The target is phosphoribosylglycinamide formyltransferase, a bacterial enzyme.

Target sequence: MTHRLAIILSGRGSNFEAIADAVARGEIPDTEIVAVISDVPSAPGLASARARGLPAHAVDRGAFANRRAHEEEVLQILAASGPDLICLAGYMRVLSPEFVGKFRGRILNVHPSLLPKYPGLESQRRALEAGETESGCTVHVVDQGTDTGPVVLQVRVPILPGDTPELLSGRILRREHEAYPEAIRRFLAAGRP

Starting binder, 63 residues: SMNYTSEQKEQLKAFFRKLAPDNPALLERLLEAVEADASEAEIGKYLTPEERELFADKFWDIT

Predicted starting complex, target first:
């Protein structure tokens, strides 16, 4: 049985690149990427998808009168592609309740903190200001709340003396590239839809 | 959406002041996030589901 992934991104999507590499190397077995979708036609992640021979779809935000019309086009692409799982990789739009509901339990995201600690913005700065000795990233199921969906995988990252938010963010991002593919592998192996 | 114009920033800030979230500290964080060019998704994480829908629609009109 082949699992079908869709990726939604707005920019470079370095986590998309990590996921795509892991699929190509067989590290996420029995899995294919069936759609890479962006609201930004010039997103480097779309160019990366095309270079990898993956189905890339630009759904230009500017071509739509409103958010619902844009989201309906994204949903039509997803319906035609038939993904089992959606992985957000730097998607900059708010997903509507209708969108989340259609894919309930089948949307993943990665957040650069050890959730439930530091949900929302500036997680790295907040961890540093609180005097934490470690941070990390959390791959979780997307629901209606702020970073509150079920956790799939967490990876711990040390906070080092002299860290700035930028240094910590880079260290966490490198571990995200390991954590997200592994989280997908575990999620699919558990038989979740 | 990472590079709001000055006009877009003022429109977004005015929207949040009018929305008037119950928490003044939250309002301050929202205004700072707009000034820092935070994305729609990032800003939306601070909002209730109802506020998030109003914001997403307004954001579309502004940007």
């Amino acid at each position: 049985m082949t699992h079908r992934l869709a990726i939604i991104l707005s920019g470079r999507g370095s986590n998309f690149e990590a996921i795509a590499d892991a699929v190509a190397r067989g590290e996420i077995p029995d899995t294919e990427i069936v759609a890479v979708i962006s609201d930004v036609p010039s997103a480097p992640g779309l160019a990366s998808a095309r270079a990898r021979g993956l189905p890339a779809h630009a759904v230009d935000r500017g071509a739509f009168a409103n958010r619902r019309a844009h989201e309906e086009e994204v949903l039509q692409i997803l319906a035609a592609s038939g993904p089992d799982l959606i992985c957000l990789a730097g998607y900059m739009r708010v997903l509507s309740p209708e969108f989340v509901g259609k894919f309930r339990g089948r949307i993943l995201n990665v957040h650069p903190s050890l959730l439930p600690k530091y949900p929302g913005l500036e997680s790295q700065r907040r961890a540093l200001e609180a005097g934490e000795t470690e941070s990390g990233c959390t791959v979780h199921v997307v629901d209606q709340g702020t970073d509150t969906g079920p956790v799939v995988l967490q990876v711990r990252v040390p906070i080092l003396p002299g860290d700035t938010p930028e240094l910590l963010s880079g260290r966490i991002l490198r571990r995200e590239h390991e954590a997200y593919p592994e989280a997908i592998r575990r999620f699919l192996a558990a038989g979740r839809p | 959406s990472m590079n709001y114009t000055s006009e877009q920033k003022e429109q977004l800030k005015a929207f949040f002041r009018k929305l008037a979230p119950d928490n003044p500290a939250l309002l301050e964080r929202l205004l700072e996030a707009v000034e820092a060019d935070a994305s729609e998704a990032e800003i939306g994480k601070y909002l209730t589901p109802e506020e998030r829908e109003l914001f997403a629609d307004k954001f579309w009109d502004i940007t």

Every structure and every outcome described here was computed, not measured, so whether any of these designs really binds is unknown.

The first design carried three edits: A to L at position 41 and E to D at position 42, both in the binder's third helix, and D to K at position 57 in its fourth. It was a much poorer predicted binder than the starting design, which stayed the incumbent. Before the edits, the binder's A41 packed against the target's M92 and paired with it backbone to backbone, E42 lay against the target's L121, and D57 formed a salt bridge with the target's R67. Afterwards none of the three could be placed reliably. Lysine at 57 would put a positive charge near the positive R67, which may have contributed, but with three edits together none can be singled out.

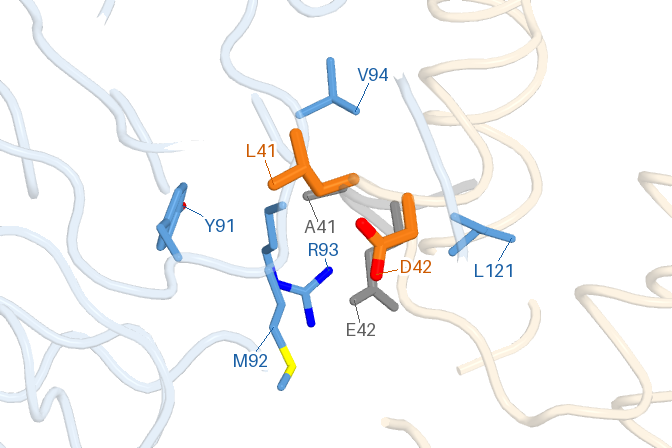
A to L at position 41 and E to D at position 42, with the old side chains in gray, the new ones in orange and the target's Y91, M92, R93, V94 and L121 in blue. In every panel, a dashed line is a polar contact in that particular model; the text follows the consensus of the predictions, so the two can differ.

The second design had one edit, S to A at position 39, in the loop just before helix 3. Predicted binding was improved, so A39 was carried forward in a new incumbent. Both serine and alanine rested against the target's M92. Alanine has no hydroxyl group, and a plausible reason for the gain is that a nonpolar side chain suits a nonpolar neighbor better. The binder's W60 also shifted in the model: it lost side-chain H-bonds to the backbones of the target's F64 and A65, and gained packing on the target's R93.

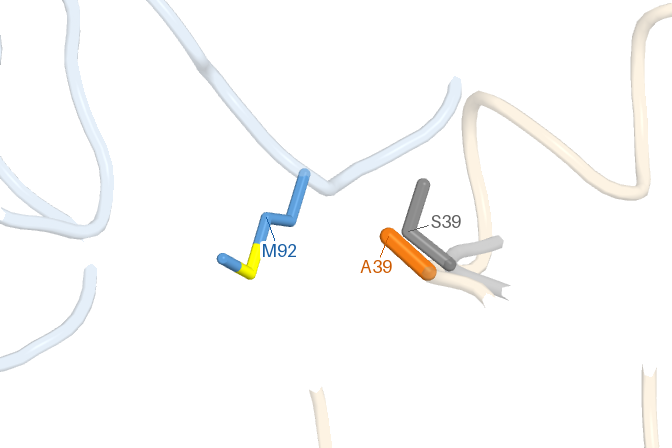
S to A at position 39, shown with the target's M92.

Next came R to Q at position 29 in helix 2, A to S at position 39, which restored the starting residue, and G to A at position 44 in helix 3. Together they were inferior by the score, and the incumbent stayed. Neither R29 nor Q29 had a lasting contact with the target. S39 still packed on the target's M92, and A44 only grazed the target's V94 and T146. Elsewhere, the binder's R52 lost its packing on V94. The return of a polar group beside M92 would fit the result, but the three edits were not separated.

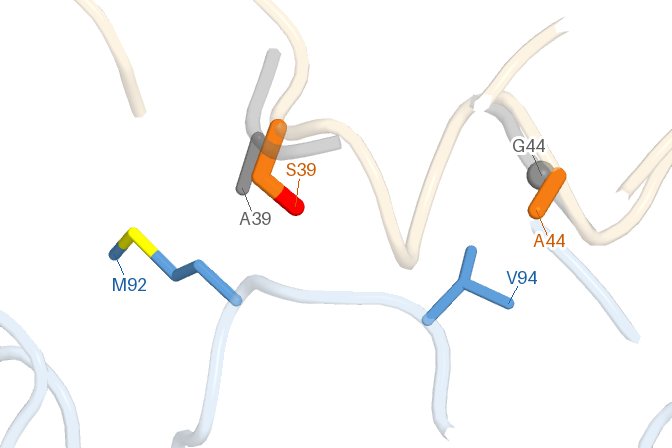
A to S at position 39 and G to A at position 44, shown with the target's M92 and V94.

The following design changed E to D at position 40, at the start of helix 3. It was expected to be a far weaker binder, and the incumbent was kept. E40 had done several jobs: a backbone pairing with the target's M92, a salt bridge with R93, packing on R93 and V94, and a side-chain H-bond to the backbone of V94. D40 kept the pairing and the salt bridge but lost the packing and the H-bond to V94. The charge was the same, so the likely problem is aspartate's shorter side chain.

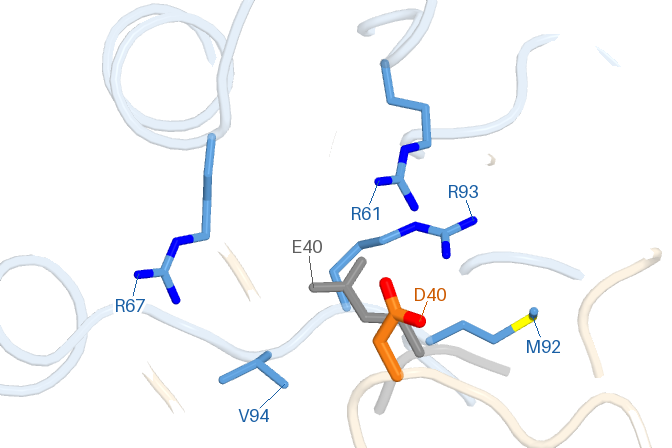
E to D at position 40, shown with the target's R61, R67, M92, R93 and V94.

In the next design, D became G at position 57 in helix 4. The edit was computed to be strongly unfavorable, and D57 stayed in the incumbent. Aspartate had formed a salt bridge with the target's R67, whereas the glycine could not be placed with confidence. Glycine has no side chain and so no charge to offer that arginine, which is a reasonable explanation for at least part of the loss.

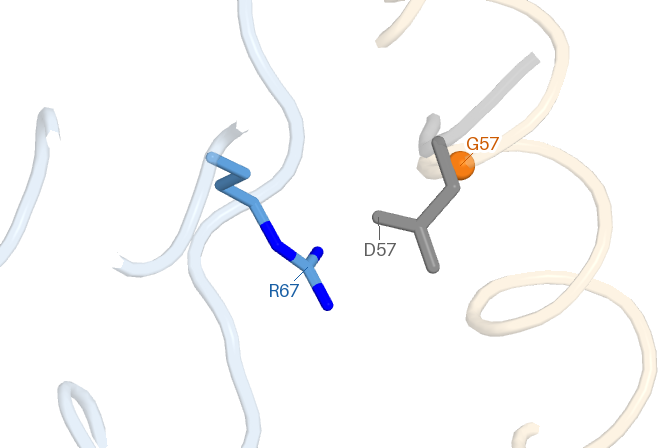
D to G at position 57, shown with the target's R67.

Position 53, also in helix 4, was then changed from E to L. This gave a poorer predicted binder, and the incumbent did not change. E53 had packed on the target's P97 and made a salt bridge with R67. L53 kept the packing but, being uncharged, could not keep the salt bridge. The binder's A56 also lost its contact with R67. The missing negative charge probably mattered more than any gain in greasy surface.

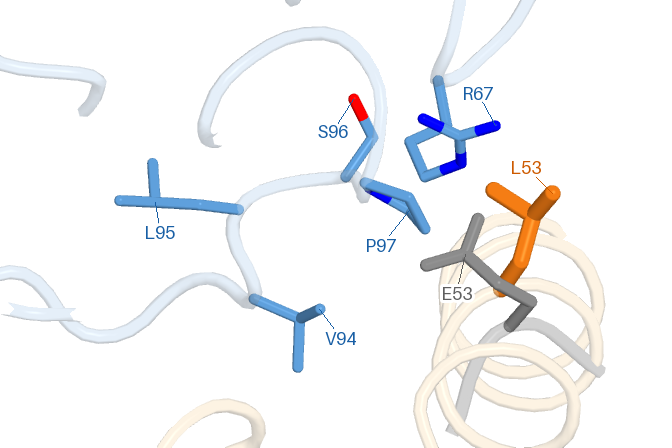
E to L at position 53, shown with the target's R67, V94, L95, S96 and P97.

The next edit was K to S at position 45, in helix 3. Predicted binding was greatly reduced, so K45 remained. The lysine had packed on the target's G120, T146 and D147, formed a salt bridge with D147, and made an H-bond to T146 through its own backbone. The serine was left with only packing on T146. Serine is short and neutral, so it could replace neither the lysine's reach nor its charge. Contacts from the binder's A41, D57 and W60 were also lost.

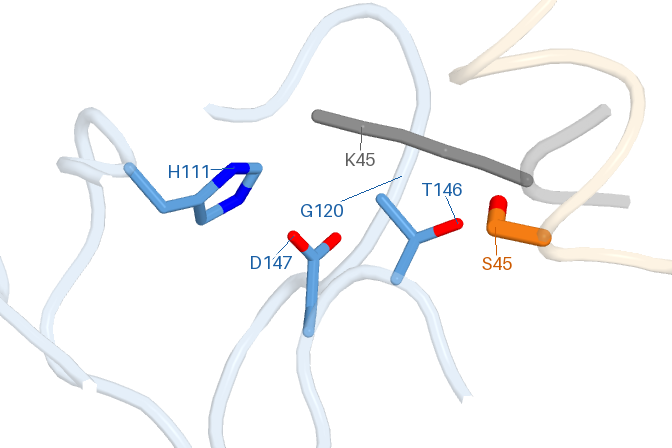
K to S at position 45, shown with the target's H111, G120, T146 and D147.

Position 53 came up again, this time as E to K. The design was far inferior by the score, and E53 was retained. The original glutamate bridged to the target's R67 and packed on P97, while the lysine had no dependable modelled position. Here the charge was reversed rather than just removed, placing positive near positive. That may be why the predicted drop was larger than with leucine.

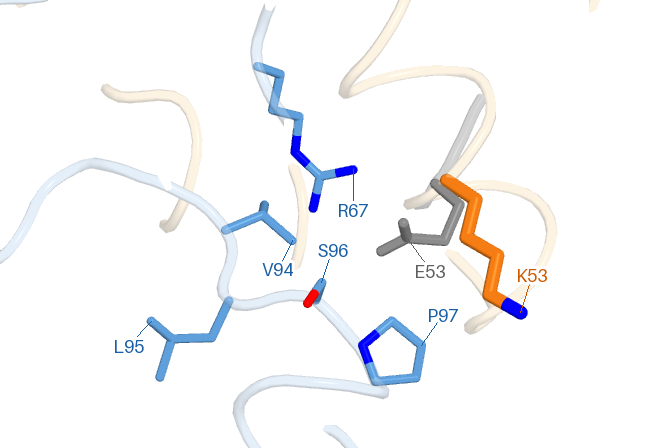
E to K at position 53, with the variant laid onto the earlier design's pose, shown with the target's R67, V94, L95, S96 and P97.

Three edits arrived together in the next design: M to E at position 2, in the loop near the binder's start, and A to V at position 56 and F to H at position 59, both in helix 4. It was a better predicted binder and became the incumbent, with all three edits carried forward. M2 had made only slight contact with the target's M92; E2 packed there and formed a salt bridge with R93. V56 touched the same target residues as A56 had, R67 and V94. F59 had no lasting contact, while H59 formed an H-bond to R61. There were losses too, including the salt bridge between the binder's D57 and R67. The new negative charge beside R93 is an attractive explanation, but the edits were not tested apart.

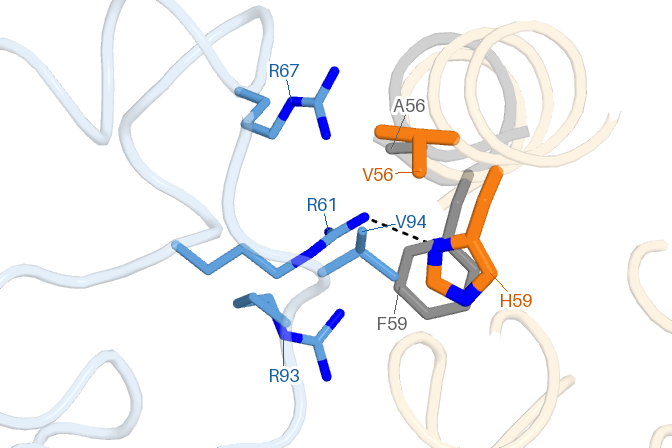
A to V at position 56 and F to H at position 59, shown with the target's R61, R67, R93 and V94.

The next design combined R to K at position 29 and A to F at position 33, both in helix 2, with Y to L at position 46 in helix 3. Predicted binding was essentially unchanged, and the incumbent was kept. R29 had sat close to the target's R126, a like charge, and K29 had no lasting contact. F33 gained packing on the target's L121, just where Y46 had packed and made an H-bond to the backbone; L46 did neither. One contact with L121 may simply have stood in for another.

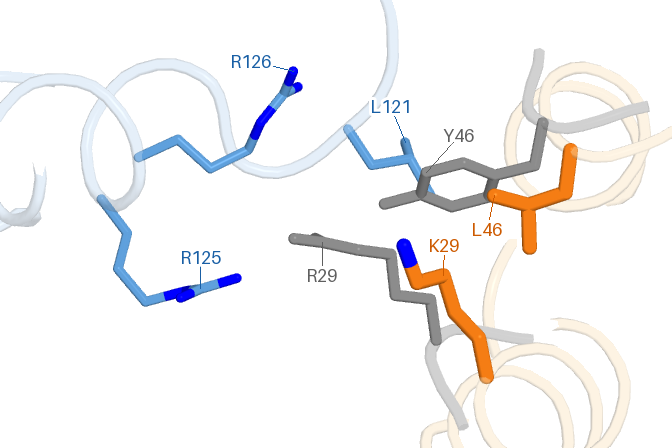
Y to L at position 46 and R to K at position 29, shown with the target's L121, R125 and R126.

Position 56 was then changed from V to F. The result was expected to be a much weaker binder, and V56 stayed. Valine had packed on the target's R67 and V94, but phenylalanine could not be placed reliably. Since alanine and valine had both made these contacts, the likeliest explanation is size: the larger ring may not fit in the space available.

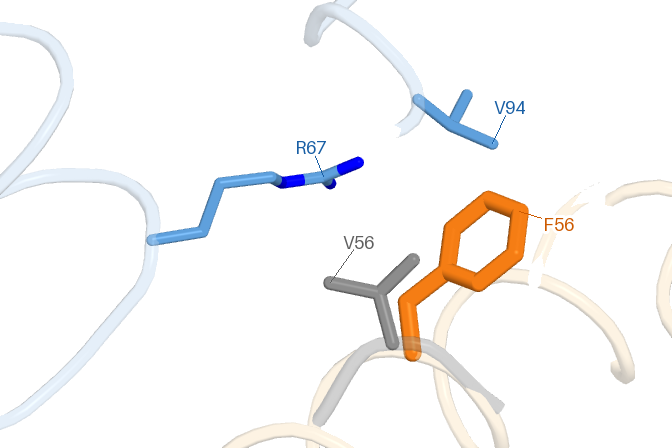
V to F at position 56, shown with the target's R67 and V94.

Another single edit replaced H with F at position 59, restoring the starting residue. The design was superior by the score and became the incumbent, with F59 carried forward beside E2, A39 and V56. The histidine's H-bond to the target's R61 gave way to packing of the phenylalanine on that same residue. The binder's Y46 lost its H-bond to the backbone of L121. A broad aromatic face against the arginine side chain may be worth more here than one polar contact.

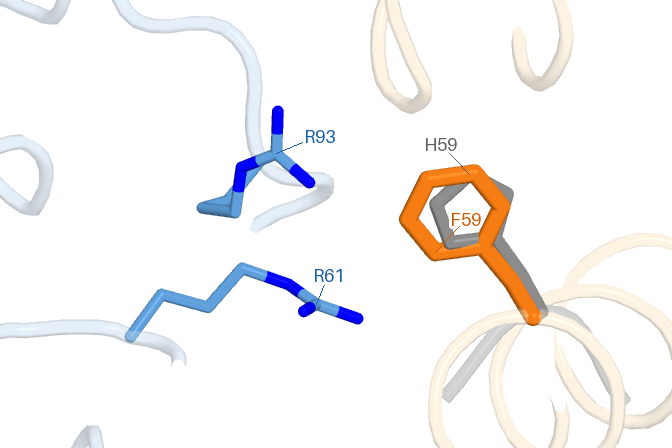
H to F at position 59, shown with the target's R61 and R93.

At position 42 in helix 3, E was next changed to R. This was a far poorer predicted binder, so E42 was kept. The glutamate had packed on the target's L121, and the arginine had no confident placement. The edit reversed the charge and lengthened the side chain, but one packing contact with a neutral residue does not explain so large a drop.

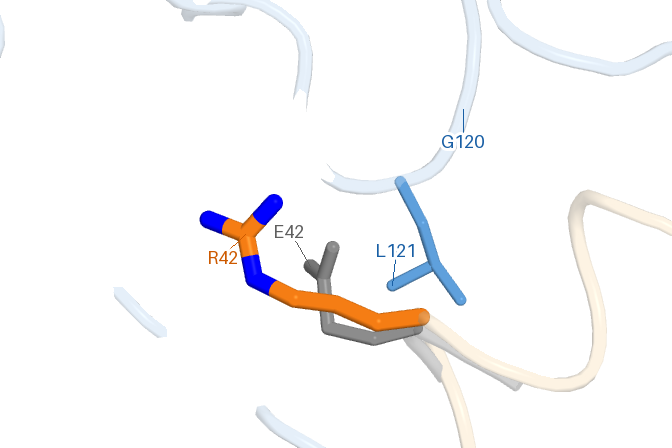
E to R at position 42, shown with the target's G120 and L121.

The next design had A to K at position 39. It was computed to be highly unfavorable, and the incumbent kept its alanine. A39 had packed on the target's M92, while the position of K39 could not be modelled reliably. A long, charged side chain is a poor substitute for a small nonpolar one beside methionine, which probably accounts for some of the loss.

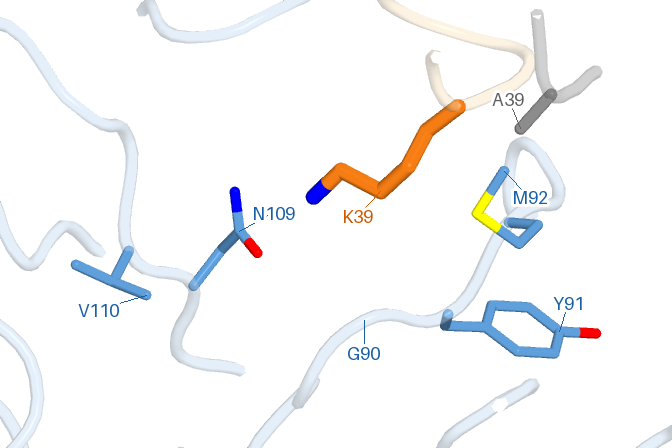
A to K at position 39, shown with the target's G90, Y91, M92, N109 and V110.

Then came G to L at position 44 in helix 3, R to N at position 52 in helix 4 and T to D at position 63, the binder's last residue. Together they greatly reduced predicted binding, and none was carried forward. G44 had hardly touched the target's V94. R52 had packed on V94 and made H-bonds to T146 and to the backbone of Q144, and T63 had made one to R61. None of the replacements could be placed with confidence. Asparagine is shorter than arginine and uncharged, so lost reach at 52 is one possible cause, though the edits were not separated.

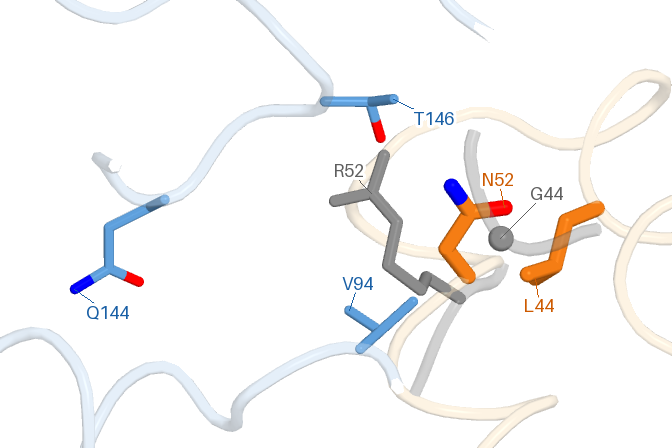
R to N at position 52 and G to L at position 44, shown with the target's V94, Q144 and T146.

The last design changed A to E at position 41. It was far inferior by the score, and A41 stayed. Glutamate kept every contact the alanine had made: the backbone pairing with the target's M92 and the packing on M92 and R93. The contacts therefore do not explain the result.

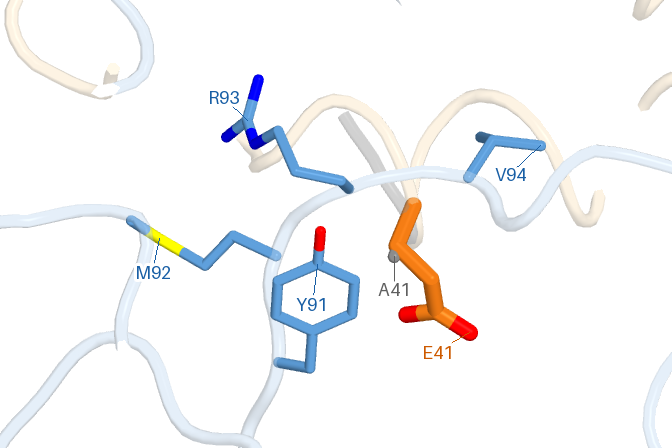
A to E at position 41, shown with the target's Y91, M92, R93 and V94.

The best design overall was therefore the incumbent with E2, A39, V56 and the restored F59. It differed from the starting binder at positions 2, 39 and 56, and was a far better predicted binder.

Best design: SENYTSEQKEQLKAFFRKLAPDNPALLERLLEAVEADAAEAEIGKYLTPEERELFVDKFWDIT

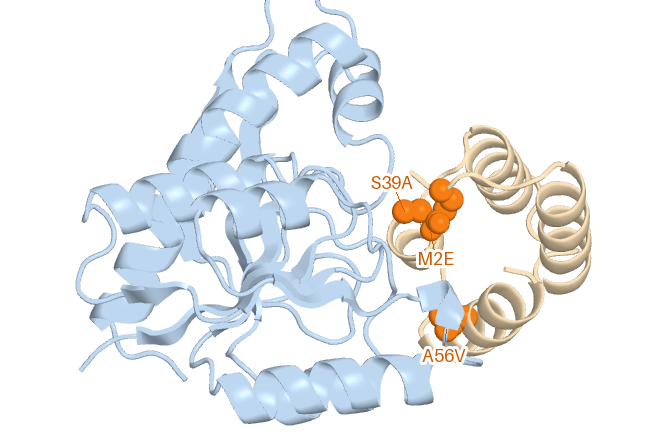
The whole final complex, with the target in pale blue, the binder in pale orange and the side chains that differ from the start as orange spheres.

What does this target want from a binder? The predictions favor acidic side chains facing its arginines. At position 40 glutamate was preferred, and aspartate fell well short despite keeping the salt bridge with R93. At 53 a negative charge near R67 was favored: losing it cost something, and reversing it cost more. Aspartate at 57 was also favored, although its salt bridge with R67 was absent from later, better designs, so that contact cannot be the whole story. Glutamate at 2 looks promising beside R93, but it was only tested along with other edits.

Near the target's D147 and T146, the predictions favor a long, positive side chain, the lysine at 45. Arginine at 52 makes several contacts nearby, but its replacement was tested only in a group.

Against M92, small side chains did best. Alanine was favored at 39, with serine somewhat behind and lysine far behind. Alanine was also favored at 41, where glutamate did badly for reasons the contacts do not show. At 56, valine belonged to an improved design and phenylalanine was strongly disfavored, so a modest nonpolar side chain seems the safer choice. At 59, phenylalanine against R61 was preferred to histidine. W60 was never edited, but it touched several target residues around R61 and R67 in the best design. Glutamate at 42 was favored over arginine, for unclear reasons.

The things to avoid, then, are positive charges facing the target's arginines, shortened side chains where reach matters, and bulk or charge in the small positions beside M92.